# Mutating a minibinder against an HMA domain-containing protein

The target is an HMA domain-containing protein from Planctomycetia.

Target sequence: MLALLMLLAVAAPQSNAAPPAQSQPQTQTANKPLPPGVVQVQLDSLHCPSCAKQIARNLYKTPGVMRVRTDMKKDQVWITAQPKKQLDLAQVWQATKIKDAAPVTLRIGDRVFAAKDFEKAAETAARSTPAAQR

Starting binder: NEESEDDEELENILRQAAQEVKEIGGDDEKAFSEARRNAMRSARRKVRKVEDPEKRARLKPEILRILRYALLSDDDDEAEEKLREIIRDVLEE

Predicted starting complex, target first:
Amino acid sequence: MLALLMLLAVAAPQSNAAPPAQSQPQTQTANKPLPPGVVQVQLDSLHCPSCAKQIARNLYKTPGVMRVRTDMKKDQVWITAQPKKQLDLAQVWQATKIKDAAPVTLRIGDRVFAAKDFEKAAETAARSTPAAQR
Amino acid sequence: NEESEDDEELENILRQAAQEVKEIGGDDEKAFSEARRNAMRSARRKVRKVEDPEKRARLKPEILRILRYALLSDDDDEAEEKLREIIRDVLEE
Repeated sequence: MLALLMLLAVAAPQSNAAPPAQSQPQTQTANKPLPPGVVQVQLDSLHCPSCAKQIARNLYKTPGVMRVRTDMKKDQVWITAQPKKQLDLAQVWQATKIKDAAPVTLRIGDRVFAAKDFEKAAETAARSTPAAQR
Repeated sequence: NEESEDDEELENILRQAAQEVKEIGGDDEKAFSEARRNAMRSARRKVRKVEDPEKRARLKPEILRILRYALLSDDDDEAEEKLREIIRDVLEE
């Protein structure tokens, strides 16, 4: 009797059909702008779940955040703003700084910011001030 | 019966938030703690008494944000205090 058919139970994944909400928006994309209300932060590293948890906790302290997702394969954090809310990008940037991870870039819409932009934002209004700022 | 419908909505909100926290590696069992249920129930009751529909709509997503923050924290008292702060801030604008 070959009870080896129980080896097929290896494929008894409950399919945990959690939608691929962590799908990377990168595969065949060519620098497309992010959807409205979406912010991507690229980190220098994001390699452990406790780091992802700490960053998410910090981000949920930030007013206007609706959803946080992490992608440890790409070292990225994805933030969705609440409807009709504008996120304070400096607060988002700061919230992703932890002992073992630092933000490298922040993308929103068709804009990309780096650390130097947040140094200047401490002086000027890089925060979502009307387009009078250039 | 209004409270009964409110309780069902609260349970759905907690269940959804706990699932999201579990995806990050958090402890989803805290979503069902009695302290967090009581804090959320109290916050929803106060929001329901806000007569201005626009204020009510602004408070809901903020309450959910703080719930997610609290689910990633070990301190239920901190979560309750943050909920009270947000409700106070909106009511005073």

All structures and binding effects here are computed predictions, not measurements.

## Step 1: E62Q

Would you expect E62Q to help the starting binder, our first baseline, engage the target?

Result: No, it is predicted to hinder engagement greatly. Binder Glu62, in helix 3, hydrogen-bonds to the target's Gln82 and Gly64 backbone and forms a salt bridge with its Lys85. Glutamine has a similar shape but no charge, so losing that bridge may explain the drop.

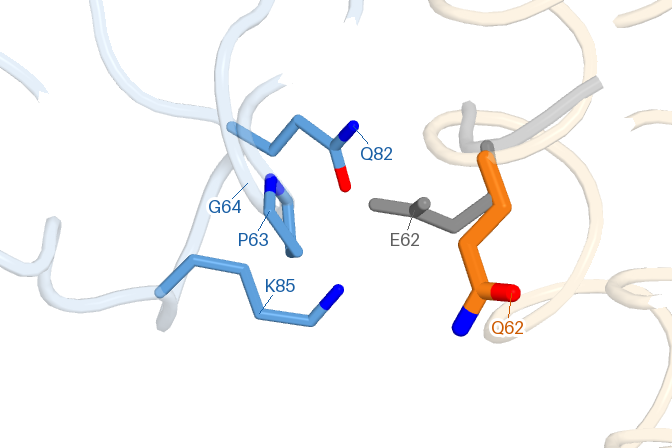
E62Q overlaid on the baseline pose near target Gly64, Gln82 and Lys85, with the old side chain gray, the new one orange and target residues blue. Only one of the repeated predictions is pictured each time, with dashes for its possible hydrogen bonds; the text goes by what most predictions agree on, which may be fewer bonds.

## Step 2: E62V, R68Q, Y69F

Would combining E62V, R68Q and Y69F give a better binder than the baseline?

Result: No, a far worse one is predicted. In helix 3, valine cannot reproduce Glu62's polar contacts, glutamine replaces an arginine resting on target Tyr60, and phenylalanine lacks the hydroxyl that bonds to target Arg57. Any of these could contribute.

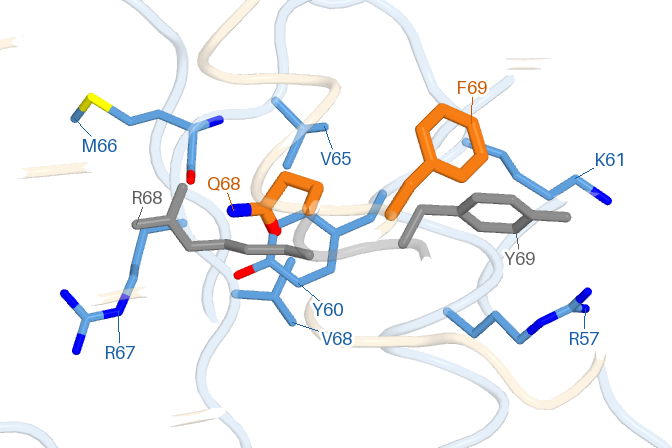
Y69F and R68Q overlaid on the baseline pose near target Arg57, Tyr60 and Lys61.

## Step 3: E20L, K82M

Are E20L and K82M expected to increase affinity?

Result: No; a decrease is expected. Binder Glu20, in helix 1, lies against target Arg67 and forms a salt bridge that leucine cannot make. Binder Lys82, in helix 4, has no lasting target contact, making E20L the likelier cause, though neither mutation is tested alone.

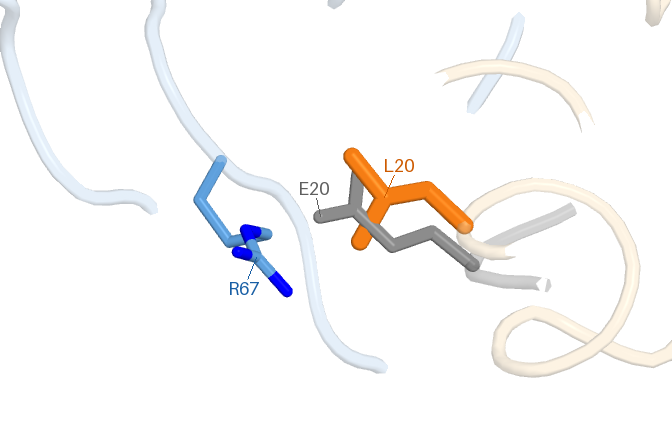
E20L beside target Arg67.

## Step 4: Y69S

Does Y69S weaken or strengthen binding?

Result: It sharply weakens predicted binding. Binder Tyr69 lies against target Arg57, Tyr60 and Lys61 and hydrogen-bonds to that arginine. Serine is probably too short to cover this surface, and the variant has no reliable bound position.

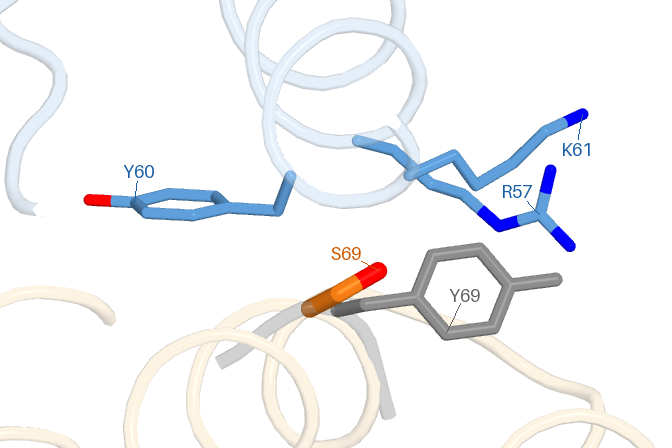
Y69S overlaid on the baseline pose near target Arg57, Tyr60 and Lys61.

## Step 5: R68G, Y69F, I86A

True or false: R68G, Y69F and I86A would cost the design some binding.

Result: True, a large loss is predicted. Glycine removes binder Arg68's packing against target Tyr60 and may loosen helix 3, while phenylalanine again gives up the hydroxyl. Binder Ile86, in helix 4, has no regular target partner, so any effect there is probably indirect.

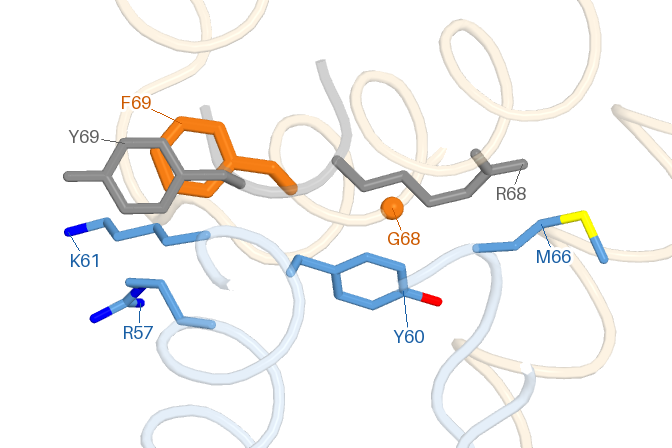
Y69F and R68G with target Arg57, Tyr60, Lys61 and Met66.

## Step 6: L72M

Would you expect L72M to help the binder engage the target?

Result: No, modelled engagement suffers badly. Binder Leu72, in helix 3, nestles among Lys53, Ala56, Arg57 and Tyr60 on a target helix. Methionine is also hydrophobic, but it is longer and more flexible, which suggests that leucine's compact, branched shape matters here.

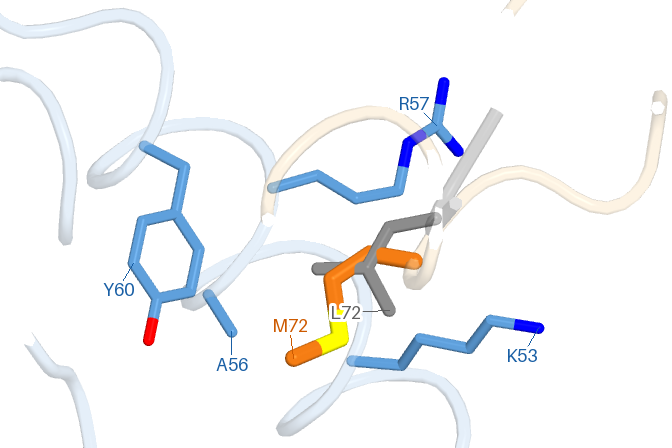
L72M among target Lys53, Ala56, Arg57 and Tyr60.

## Step 7: R68G, Y69L

Would pairing R68G with Y69L give a better binder?

Result: No, the prediction is a much worse binder. Both original side chains touch target Tyr60. Glycine leaves no side chain to pack there, and leucine offers neither tyrosine's flat ring nor its hydroxyl. Their separate effects are unresolved.

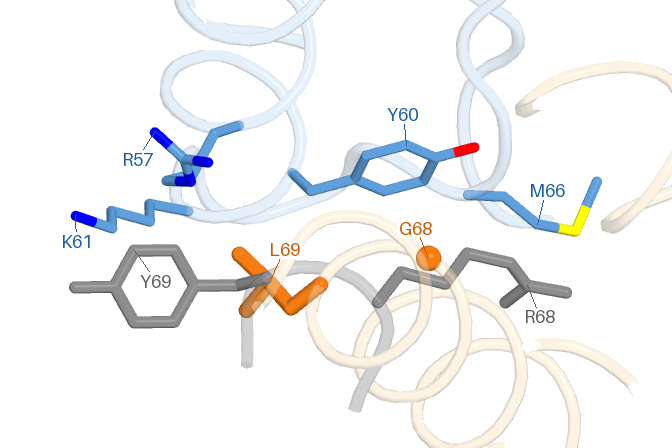
Y69L and R68G with target Arg57, Tyr60, Lys61 and Met66.

## Step 8: R65D, R68T, L72P

Are R65D, R68T and L72P expected to increase affinity?

Result: No; a steep decrease is expected. Binder Arg65, in helix 3, hydrogen-bonds to the backbone of target Tyr60 and Lys61 and lies along the following loop. Aspartate's short, negative side chain cannot donate those bonds. Threonine shortens another contacting side chain, and proline may distort the binder's helix.

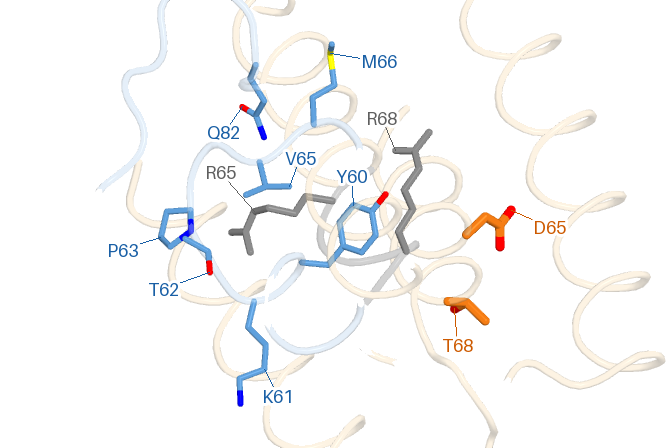
R65D and R68T overlaid on the baseline pose near target Tyr60, Lys61, Thr62 and Val65.

## Step 9: P61Q, R68W, L72Y

Do P61Q, R68W and L72Y weaken or strengthen binding?

Result: They greatly weaken computed binding. Binder Pro61, in helix 3, meets target Gln82 through packing and a backbone hydrogen bond. Glutamine may disturb that fit, and the two bulky aromatics may crowd target Tyr60, but the modelled complex is too uncertain to tell.

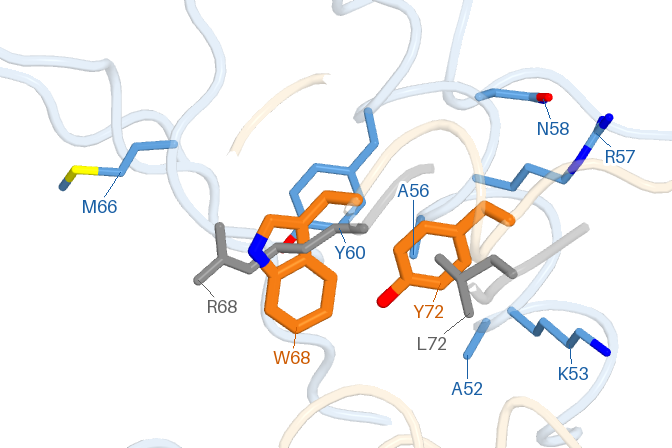
L72Y and R68W overlaid on the baseline pose near target Lys53, Ala56, Arg57 and Tyr60.

## Step 10: E20K, P61M, R65L

True or false: E20K, P61M and R65L would cost the design some binding.

Result: True, much of the predicted binding is lost. Lysine puts a positive charge where glutamate pairs with target Arg67, and leucine cannot make binder Arg65's hydrogen bonds. Either could mask whatever methionine does beside target Gln82.

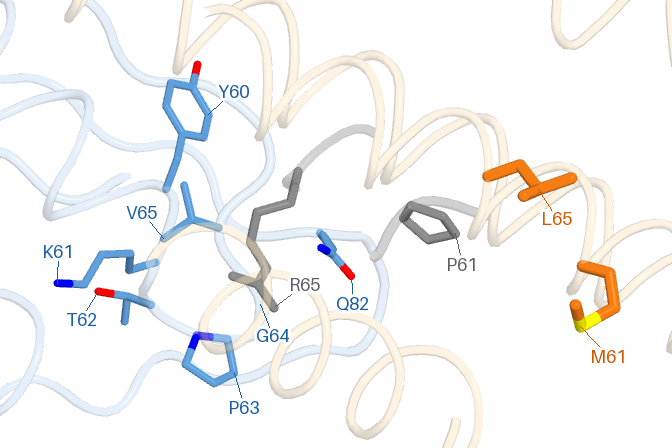
R65L and P61M overlaid on the baseline pose near target Tyr60, Lys61 and Gln82.

## Step 11: E78R

Would you expect E78R to help the binder engage the target?

Result: No, it is expected to hinder engagement severely. Binder Glu78, in helix 4, forms a salt bridge with target Arg57. Reversing the charge probably turns attraction into repulsion, next to where binder Tyr69 and Leu72 sit.

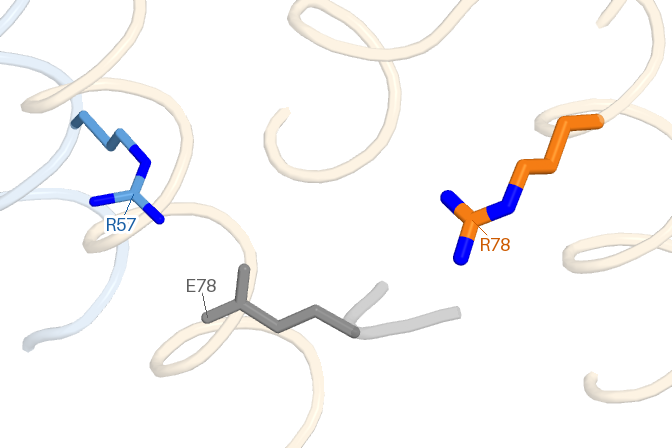
E78R overlaid on the baseline pose beside target Arg57.

## Step 12: P61T, R65S, I66L

Would choosing P61T, R65S and I66L give a better binder?

Result: No, it is predicted to be far worse. Serine probably cannot reach the target backbone that binder Arg65 holds. The other mutations may also matter, since binder Pro61 contacts target Gln82 and binder Ile66 grazes target Tyr60. The starting design remains the baseline.

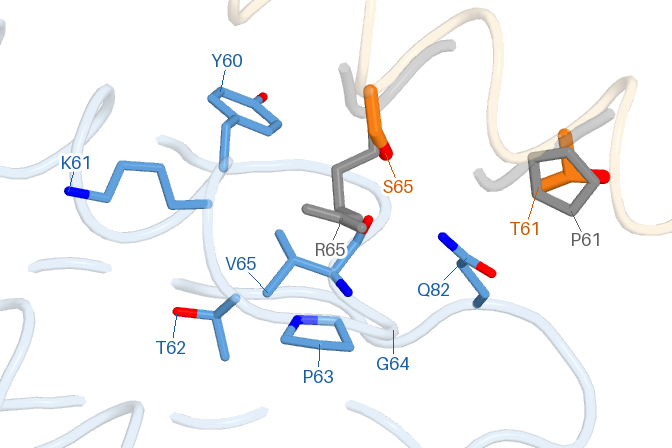
R65S and P61T overlaid on the baseline pose near target Tyr60, Lys61 and Gln82.

## Step 13: N12Q, A57E

Are N12Q and A57E expected to increase affinity?

Result: Yes, an increase is expected, and both join the baseline. Binder positions 12 (helix 1) and 57 (helix 3) have no persistent target contact before or after, while binder Leu72 loses touch with target Lys53. These contacts do not explain the gain.

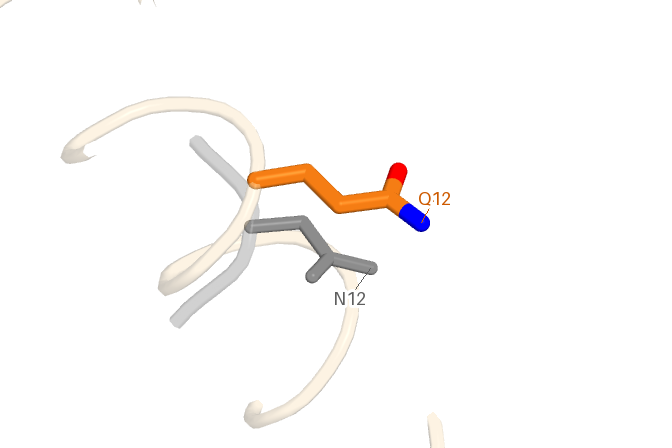
N12Q, with no target residue near enough to draw.

## Step 14: E20R, I24R, L72S

Do E20R, I24R and L72S weaken or strengthen the new baseline's binding?

Result: They weaken predicted binding drastically and are dropped. Arginine at binder position 20 may repel target Arg67. Another arginine replaces helix 1's hydrophobic Ile24, which rests on target Ala52 and Lys53. Small, polar serine probably leaves binder Leu72's niche underfilled.

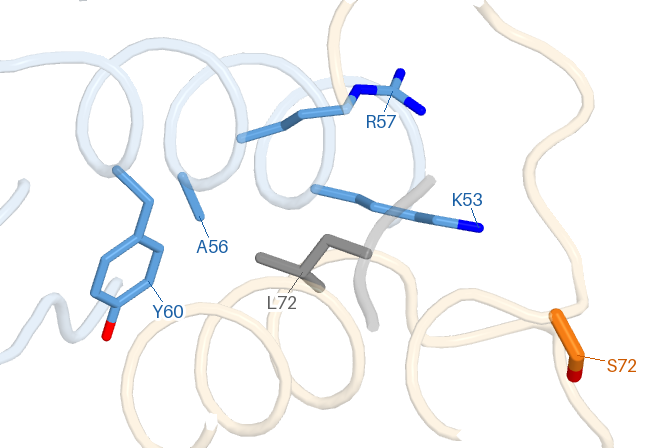
L72S overlaid on the baseline pose near target Lys53, Ala56, Arg57 and Tyr60.

## Step 15: G25T, P61Y, E81R

True or false: G25T, P61Y and E81R would cost the design some binding.

Result: False; a large gain is predicted, and all three enter the baseline. In helix 1, Gly25 only brushes target Pro49, whereas threonine settles against target Lys53. Binder Pro61 touches only target Gln82, whereas tyrosine's broad ring also covers target Met66 and Pro83. Binder position 81, in helix 4, has no consistent contact either way, and binder Leu72 regains target Lys53. The wider packing plausibly explains the gain, though no single mutation can be credited.

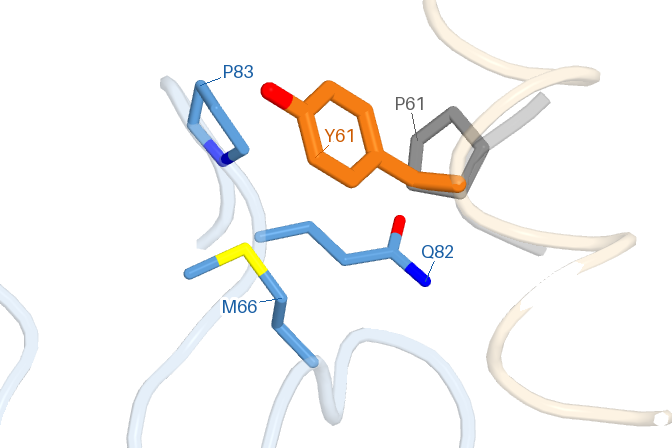
P61Y with target Met66, Gln82 and Pro83.

## Step 16: A35E

Would you expect A35E to help the binder engage the target?

Result: Yes, it is predicted to help, and it is kept. Neither alanine nor glutamate at this helix 2 position stays in contact with the target. Added negative charge might suit the target's lysine- and arginine-rich face, but no direct contact accounts for the improvement.

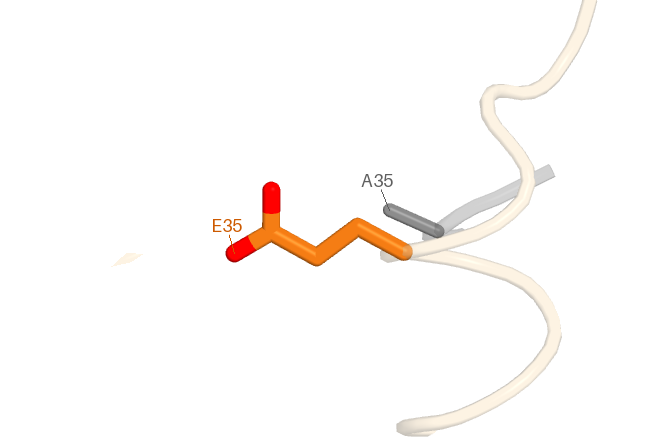
A35E, with no target residue close enough to show.

## Step 17: R65F, Y69P, K82Q

Would adding R65F, Y69P and K82Q give a better binder?

Result: No, a far worse one is predicted, so the baseline stands. Phenylalanine cannot supply binder Arg65's hydrogen bonds to the target backbone. Proline removes the ring lying on target Arg57, Tyr60 and Lys61 and may kink helix 3. Binder Lys82 only skims target Lys61, so its replacement probably matters less.

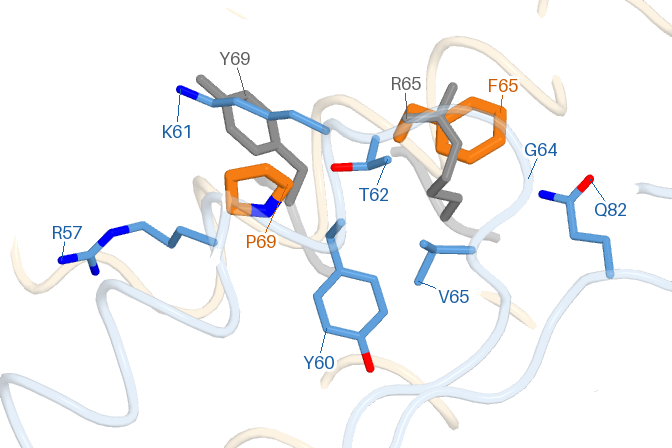
R65F and Y69P with target Arg57, Tyr60, Lys61, Thr62 and Val65.

## What this target wants from a binder

The best design carries N12Q, G25T, A35E, A57E, P61Y and E81R, and is predicted to bind far better than the start.

Final binder: NEESEDDEELEQILRQAAQEVKEITGDDEKAFSEERRNAMRSARRKVRKVEDPEKRERLKYEILRILRYALLSDDDDEAERKLREIIRDVLEE

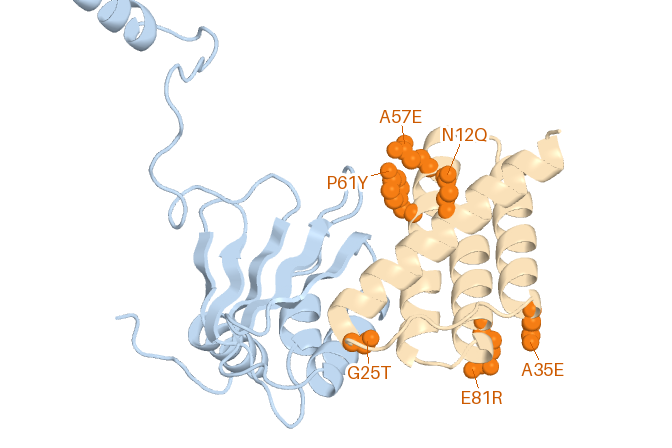
The final complex, with the target pale blue, the binder pale orange and side chains that differ from the start as orange spheres.

The predictions favor an interface built on binder helix 3, gathered around target Tyr60. On the binder, that means arginine at 65 to bond to the target backbone, tyrosine at 69 for broad packing, leucine at 72 for a close hydrophobic fit, and glutamate at 62, which retains its bond to target Gln82. Binder Tyr61 and Arg68 extend the packing, though neither is tested alone. Helix 1 adds hydrophobic Ile24 and compact Thr25 against the target's helical surface.

They also favor acidic side chains facing the target's basic ones: binder Glu20, Glu23 and Asp74 pair with target Arg67, Arg69 and Lys53, respectively. Binder Glu62 and Glu78 look worth keeping too, although their starting salt bridges are absent from the final model.

Changes to avoid in the binder, according to the predictions, include neutralizing Glu62, reversing Glu78's charge, shrinking Tyr69 and replacing Leu72, even with methionine. Every combination that replaces binder Glu20, Arg65 or Arg68, or puts a new glycine or proline into helix 3, is also predicted to bind less well.